Scientist: The target is a YlxR domain-containing protein from Actinomycetota, with this sequence: MNPIRSCIGCRKTGSPDGLMRMVLVDGKVIFDQAQTAPGRGAWVHRKCLKMAIDRQALKWAFRLTAMPDVTDLQKEVSNEMDAKDMKLK

The starting minibinder is: SREEKKRRFQELLKELIELDIDEATIIAILNQLENGQQPQPFYIDLGPGPDAEISAETVRRIQEELREIGITVEEADEFGDEFMERYFSQ

Folding the sequences together gives this model.
Amino acid sequence: MNPIRSCIGCRKTGSPDGLMRMVLVDGKVIFDQAQTAPGRGAWVHRKCLKMAIDRQALKWAFRLTAMPDVTDLQKEVSNEMDAKDMKLK
Amino acid sequence: SREEKKRRFQELLKELIELDIDEATIIAILNQLENGQQPQPFYIDLGPGPDAEISAETVRRIQEELREIGITVEEADEFGDEFMERYFSQ
Repeated sequence: MNPIRSCIGCRKTGSPDGLMRMVLVDGKVIFDQAQTAPGRGAWVHRKCLKMAIDRQALKWAFRLTAMPDVTDLQKEVSNEMDAKDMKLK
Repeated sequence: SREEKKRRFQELLKELIELDIDEATIIAILNQLENGQQPQPFYIDLGPGPDAEISAETVRRIQEELREIGITVEEADEFGDEFMERYFSQ
């Protein structure tokens, strides 16, 4: 019930509780928070998301020849940066 | 030599990719080997049904091959990225 997953950013293992699942839908990578979406999944630590995008790891993970649409992932990267800077807005 | 490590590792990558074992998993296996961890099964996420399993025995075999090559995680990361650029450029 607790499979070991590899983070596509740092390439280290973690439990599903510490990793976010992503799926590819019509050329766009989206988060699957419920972990119920059909198709191949890729897993990433929240803190490693920017690294995974910068390395283009999603091409490998989803067997693609070009980077998919990552706008939802980039939004999450921005949200993490905003969360770190919450003291004064 | 460094060139021989690269050649052997990239040949291993080619074989493992064809078995649907991705680079992130291979690097994770090597990380566990470097930390002295015992082989344990890994799972391929194909959707809501049961995962495909990479058995502990298969992981052990992969660790033994990696040990024989003498490759570090840093080298594997570099050589893997280089191989994947060629593999997906076709």

Colleague: Every structure and outcome here is a computed prediction, with no binding measurements behind it.

Scientist: What does I27E/I44Q do to the binder?

Colleague: It is predicted to be harmful. Binder I27, in helix 2, rests against target R11, while I44, in strand 1, grazes target R5 and R40. With both made polar, the binder cannot be placed reliably. Lost hydrophobic packing may be why, though neither change is tested alone.

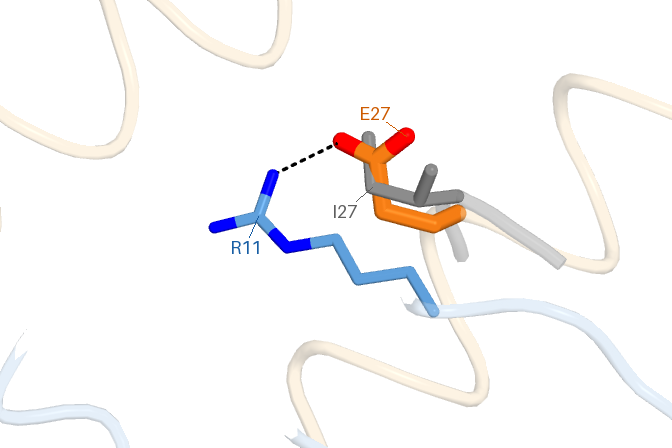
Binder change I27E beside target R11, with the old side chain gray, the new one orange and target residues blue. Dashes in these pictures mark polar contacts in a single prediction; a bond that most other predictions lack is treated as absent in the text.

Scientist: And F42H, in strand 1?

Colleague: That looks harmless, but the starting design remains the incumbent. Phenylalanine lies against target I4 and T13, whereas the more polar histidine keeps only I4. Elsewhere, binder A24 gains contact with target R11, while binder N31 and D77 lose their links to target R11 and R55, respectively.

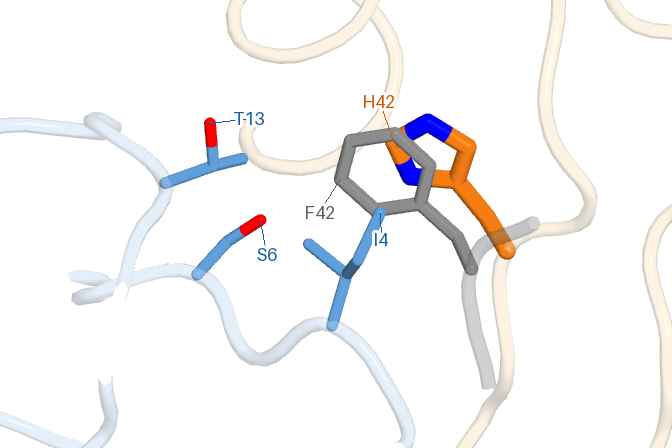
F42H with target I4, S6 and T13.

Scientist: What about I44D/G47E, along the same strand?

Colleague: The pair comes out harmful. Binder G47 starts with a backbone hydrogen bond to target G39, and I44 lightly touches target R5 and R40. Acids might seem suited to those arginines, yet no dependable complex emerges. Perhaps the strand accommodates them poorly.

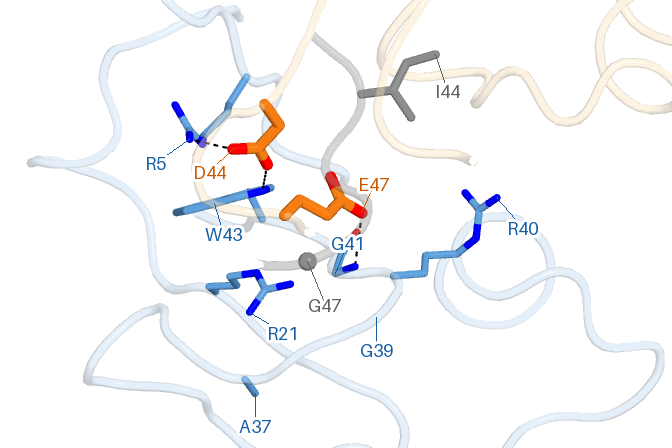
I44D/G47E with target residues including R5, G39 and R40.

Scientist: How does D22N/D51P fare?

Colleague: It is predicted to be harmful. Binder D22, in a loop, has no lasting target contact, but D51, in strand 2, forms a salt bridge with target R5. Proline removes that charge and constrains the backbone, which could explain why the binder's placement becomes uncertain. D22N may also contribute.

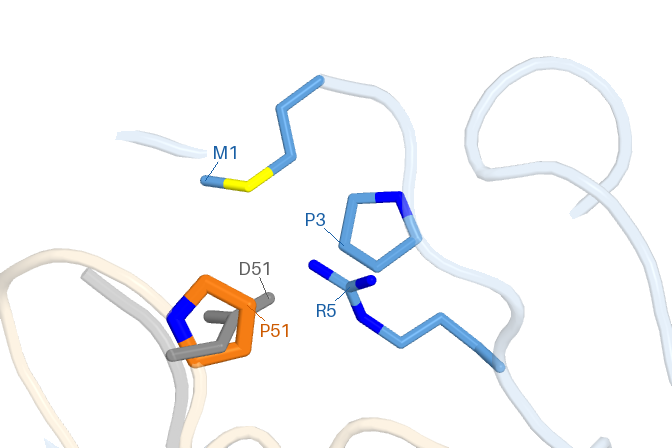
D51P with target M1, P3 and R5.

Scientist: What happens with D45Q/D77Y?

Colleague: The predicted effect is harmful. Binder D45, in strand 1, forms a salt bridge with target R21 and hydrogen bonds with target W43 and the G41 backbone. Binder D77, in helix 4, pairs with target R11 and R55. Afterward there is no convincing bound arrangement, plausibly because both negative charges are gone.

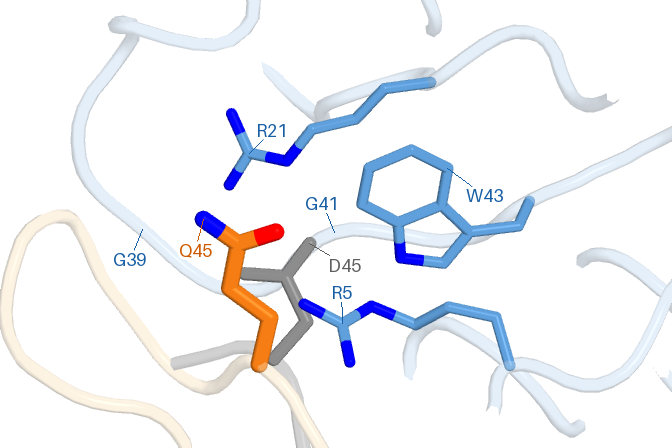
D45Q with target residues including R21, G41 and W43.

Scientist: And I27E/D45N?

Colleague: This one is predicted to be very harmful, leaving no trustworthy model of the complex. Asparagine resembles aspartate in shape but cannot make the salt bridge to target R21, and glutamate replaces the hydrophobic side chain beside target R11. I27E also appears in an earlier harmful pair, so D45N cannot take all the blame.

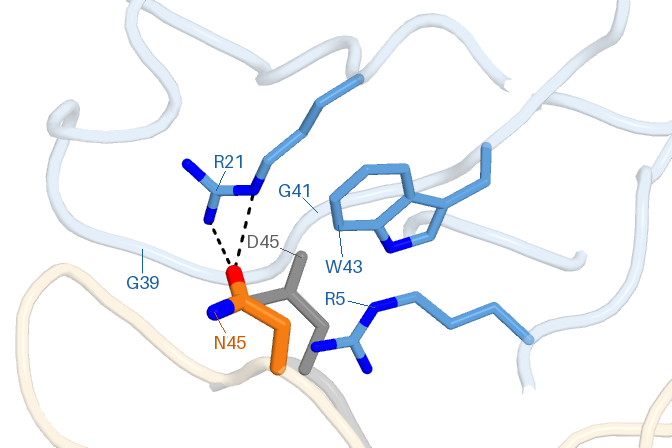
D45N with target residues including R5, R21 and W43.

Scientist: What does F42I do?

Colleague: It is predicted to be helpful, and this design becomes the incumbent. Isoleucine keeps the contact with target T13 and gives up I4, while binder I17 loses its backbone hydrogen bond to target R63. Those losses do not explain the gain. A beta-branched side chain may simply suit the strand better than phenylalanine or histidine.

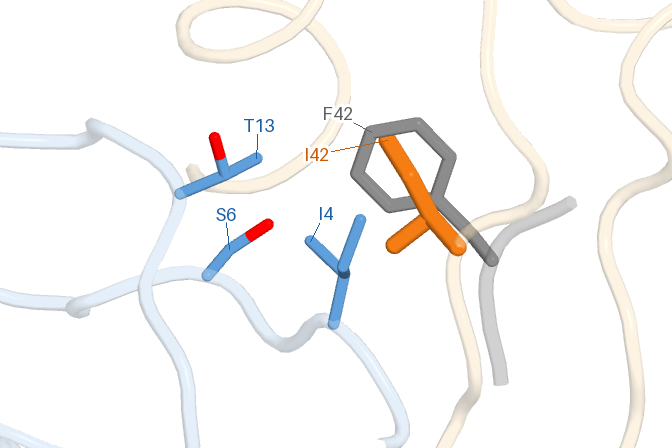
F42I with target I4, S6 and T13.

Scientist: Building on that, what about T25V/L46P?

Colleague: Very harmful, according to the prediction. Binder T25, in helix 2, hydrogen bonds to target S6, and L46, in strand 1, skims target G39 and R40. Valine lacks the hydroxyl, and proline could distort the backbone next to binder D45. Either might account for the binder no longer finding a clear position.

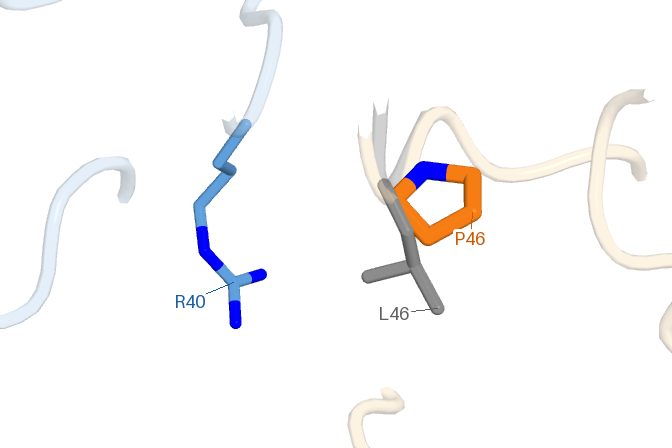
L46P with target R40.

Scientist: How about Q32M/L46I?

Colleague: Together they are predicted to be helpful, and both join the incumbent. In helix 2, methionine replaces a hydrogen bond to target T13 with packing against it, while binder I46 only brushes target R40. Binder D45 gains a hydrogen bond to the target G41 backbone but loses packing with R5 and W43, and binder G47 loses its bond to target G39. This mixed picture singles out neither change.

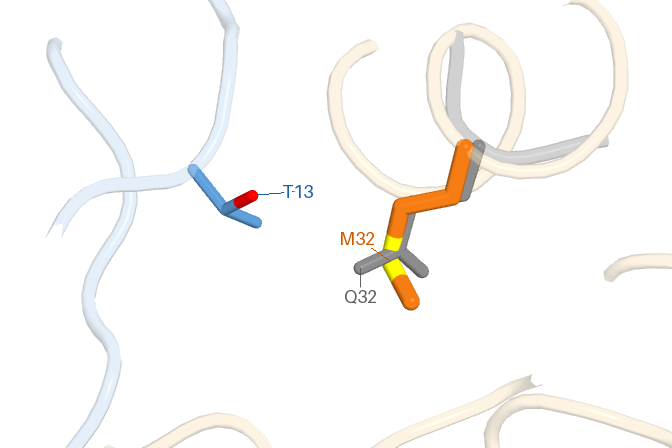
Q32M with target T13.

Scientist: What comes of I17V/D20I?

Colleague: The trial is predicted to be harmless, and the incumbent stays. Binder D20, in a loop, gives up salt bridges with target R40 and R63 for glancing contact. In helix 1, V17 gains a backbone hydrogen bond to target R63. The effects may offset each other, or those bridges may matter little.

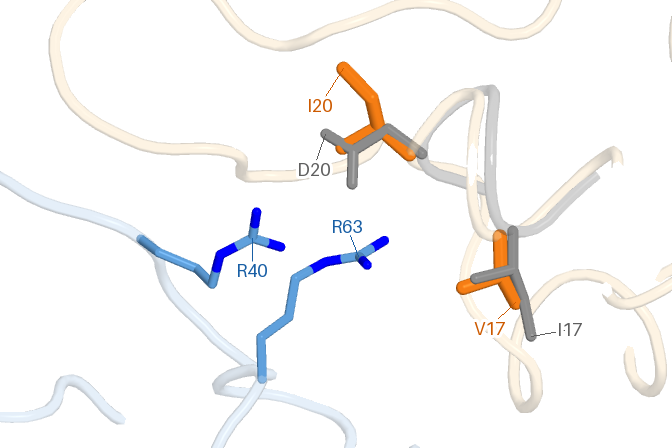
I17V/D20I with target R40 and R63.

Scientist: And A24G, in helix 2?

Colleague: That change is predicted to be harmful. Alanine's methyl group nestles against target I8, while glycine makes only faint contact with target S6 and R11. The cost probably comes from losing that small hydrophobic contact, from glycine loosening the helix, or both.

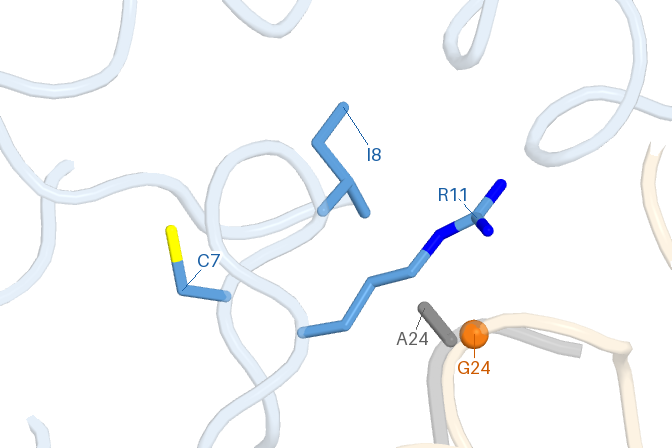
A24G with target C7, I8 and R11.

Scientist: What is the effect of P50K/L66Y?

Colleague: It comes out helpful, so both changes are carried forward. Neither binder position, 50 in strand 2 or 66 in helix 3, holds a target contact before or after. Elsewhere, binder D45 regains packing with target W43, binder P48 settles against target T36 and A37, and binder M32 leaves target T13. The benefit seems indirect, perhaps through a shift in the binder's fold.

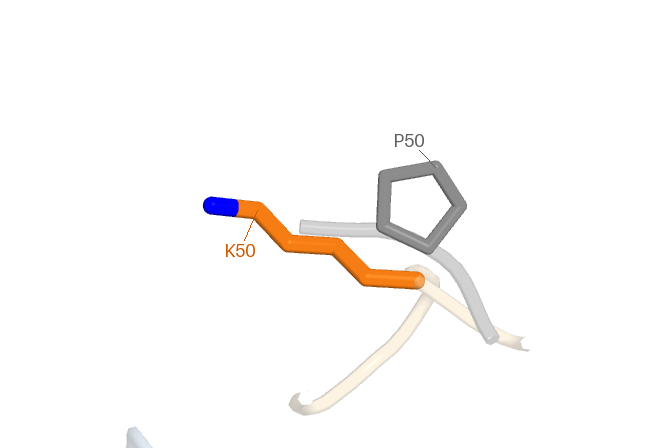
P50K, with no target residue near enough to draw.

Scientist: What about D77N?

Colleague: It is predicted to be harmless, though it is not adopted. The salt bridges to target R11 and R55 give way to a hydrogen bond with R11. Binder D81 pairs with the same arginines, which may make the charge at 77 dispensable. That casts suspicion on D45Q in the D45Q/D77Y trial, although bulky tyrosine could bring its own problems.

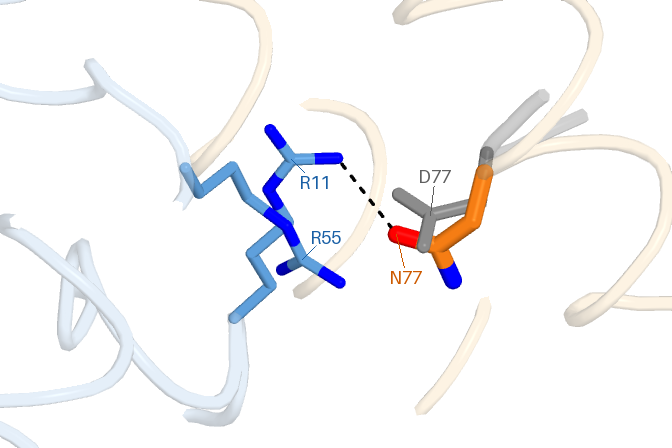
D77N with target R11 and R55.

Scientist: And Y43F, in strand 1?

Colleague: The prediction is neutral, leaving the incumbent in place. Either ring sits against target P3, and the backbone hydrogen bond with target I4 persists. Tyrosine's hydroxyl therefore appears to add little.

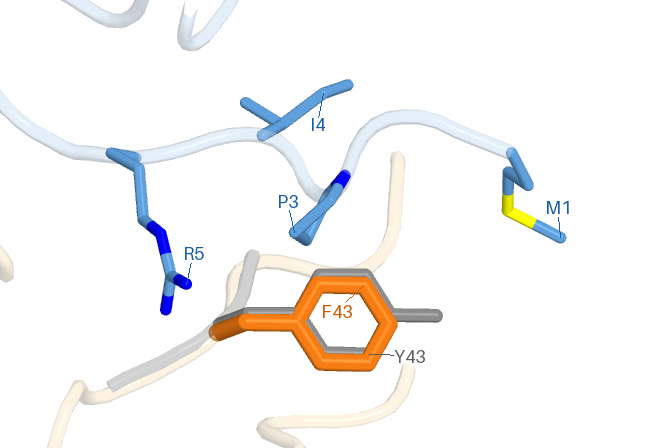
Y43F with target M1, P3, I4 and R5.

Scientist: How does N31Q/F88N turn out?

Colleague: It is predicted to be harmful. In helix 2, glutamine keeps the hydrogen bond to the target R11 backbone and reaches that of C10, but loses packing with K12. In helix 4, binder F88 lies against target W60 and R63, whereas asparagine only skirts W60 and its neighbours. Binder E23 also loses packing with target R11. The missing aromatic ring is a plausible cause, but it is not isolated.

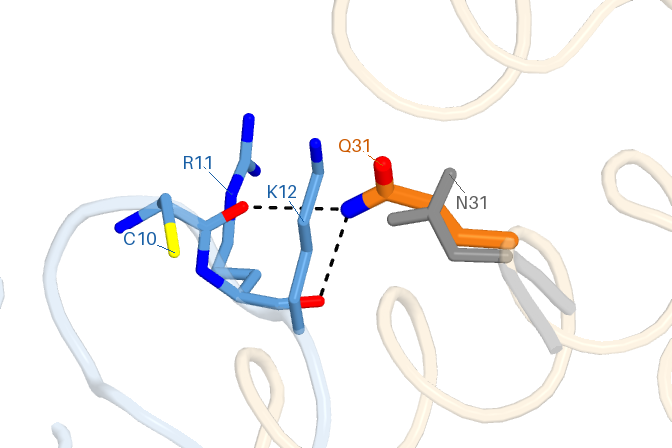
N31Q with target C10, R11 and K12.

Scientist: What about D45A/I46L?

Colleague: The pair is predicted to be very harmful. Alanine retains the backbone bond with target G41 but loses the R21 salt bridge and the hydrogen bond and packing with W43. Leucine grazes target G39 and R40 just as isoleucine does. Binder Y43 gains contact with target R5, and binder I42 loses target T13. The lost carboxylate is the likelier cause, though reversing L46I may add to it.

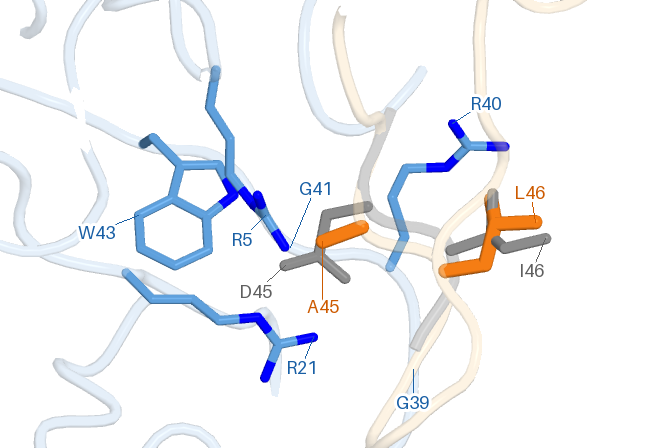
D45A/I46L with target residues including R21, R40, G41 and W43.

Scientist: Which design is best overall?

Colleague: The incumbent carrying Q32M/F42I/L46I/P50K/L66Y is predicted to be far better than the start, with a confidently modelled interface. Its sequence is: SREEKKRRFQELLKELIELDIDEATIIAILNMLENGQQPQPIYIDIGPGKDAEISAETVRRIQEEYREIGITVEEADEFGDEFMERYFSQ

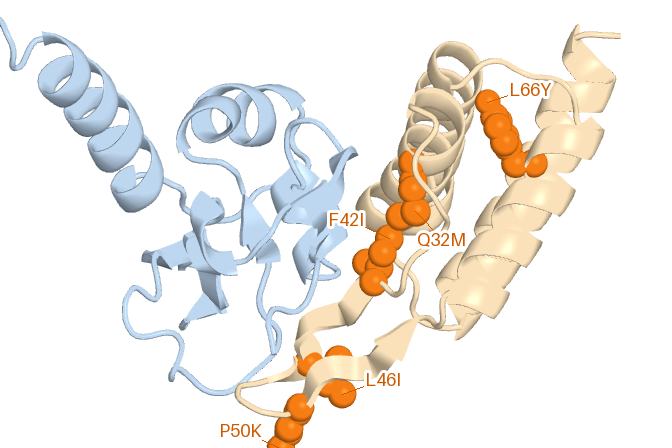
The final complex, with the target pale blue, the binder pale orange and side chains that differ from the start as orange spheres.

Scientist: So what does this target want from a binder?

Colleague: The predictions favor a strand that hydrogen bonds to the target backbone at I4, G39 and G41, with aspartate at binder position 45 facing target R21 and W43. Every trial replacing that aspartate is harmful, though each includes another change. Along the strand, they favor isoleucine at 42, accept tyrosine or phenylalanine at 43, and favor isoleucine at 46 when it comes with M32. Away from the interface, binder K50 and Y66 help as a pair.

In the helices, the favored design sets binder A24 against target I8, binder I27 against target R11, and binder M84 and F88 against target W60. Acids at binder 23, 51 and 81 meet target arginines, while those at 20 and 77 look more negotiable. The predictions argue against glycine at 24 and, on the evidence of paired changes only, against proline at 46 or 51, glutamate at 47, and polar replacements for the hydrophobic side chains at 27, 44 and 88.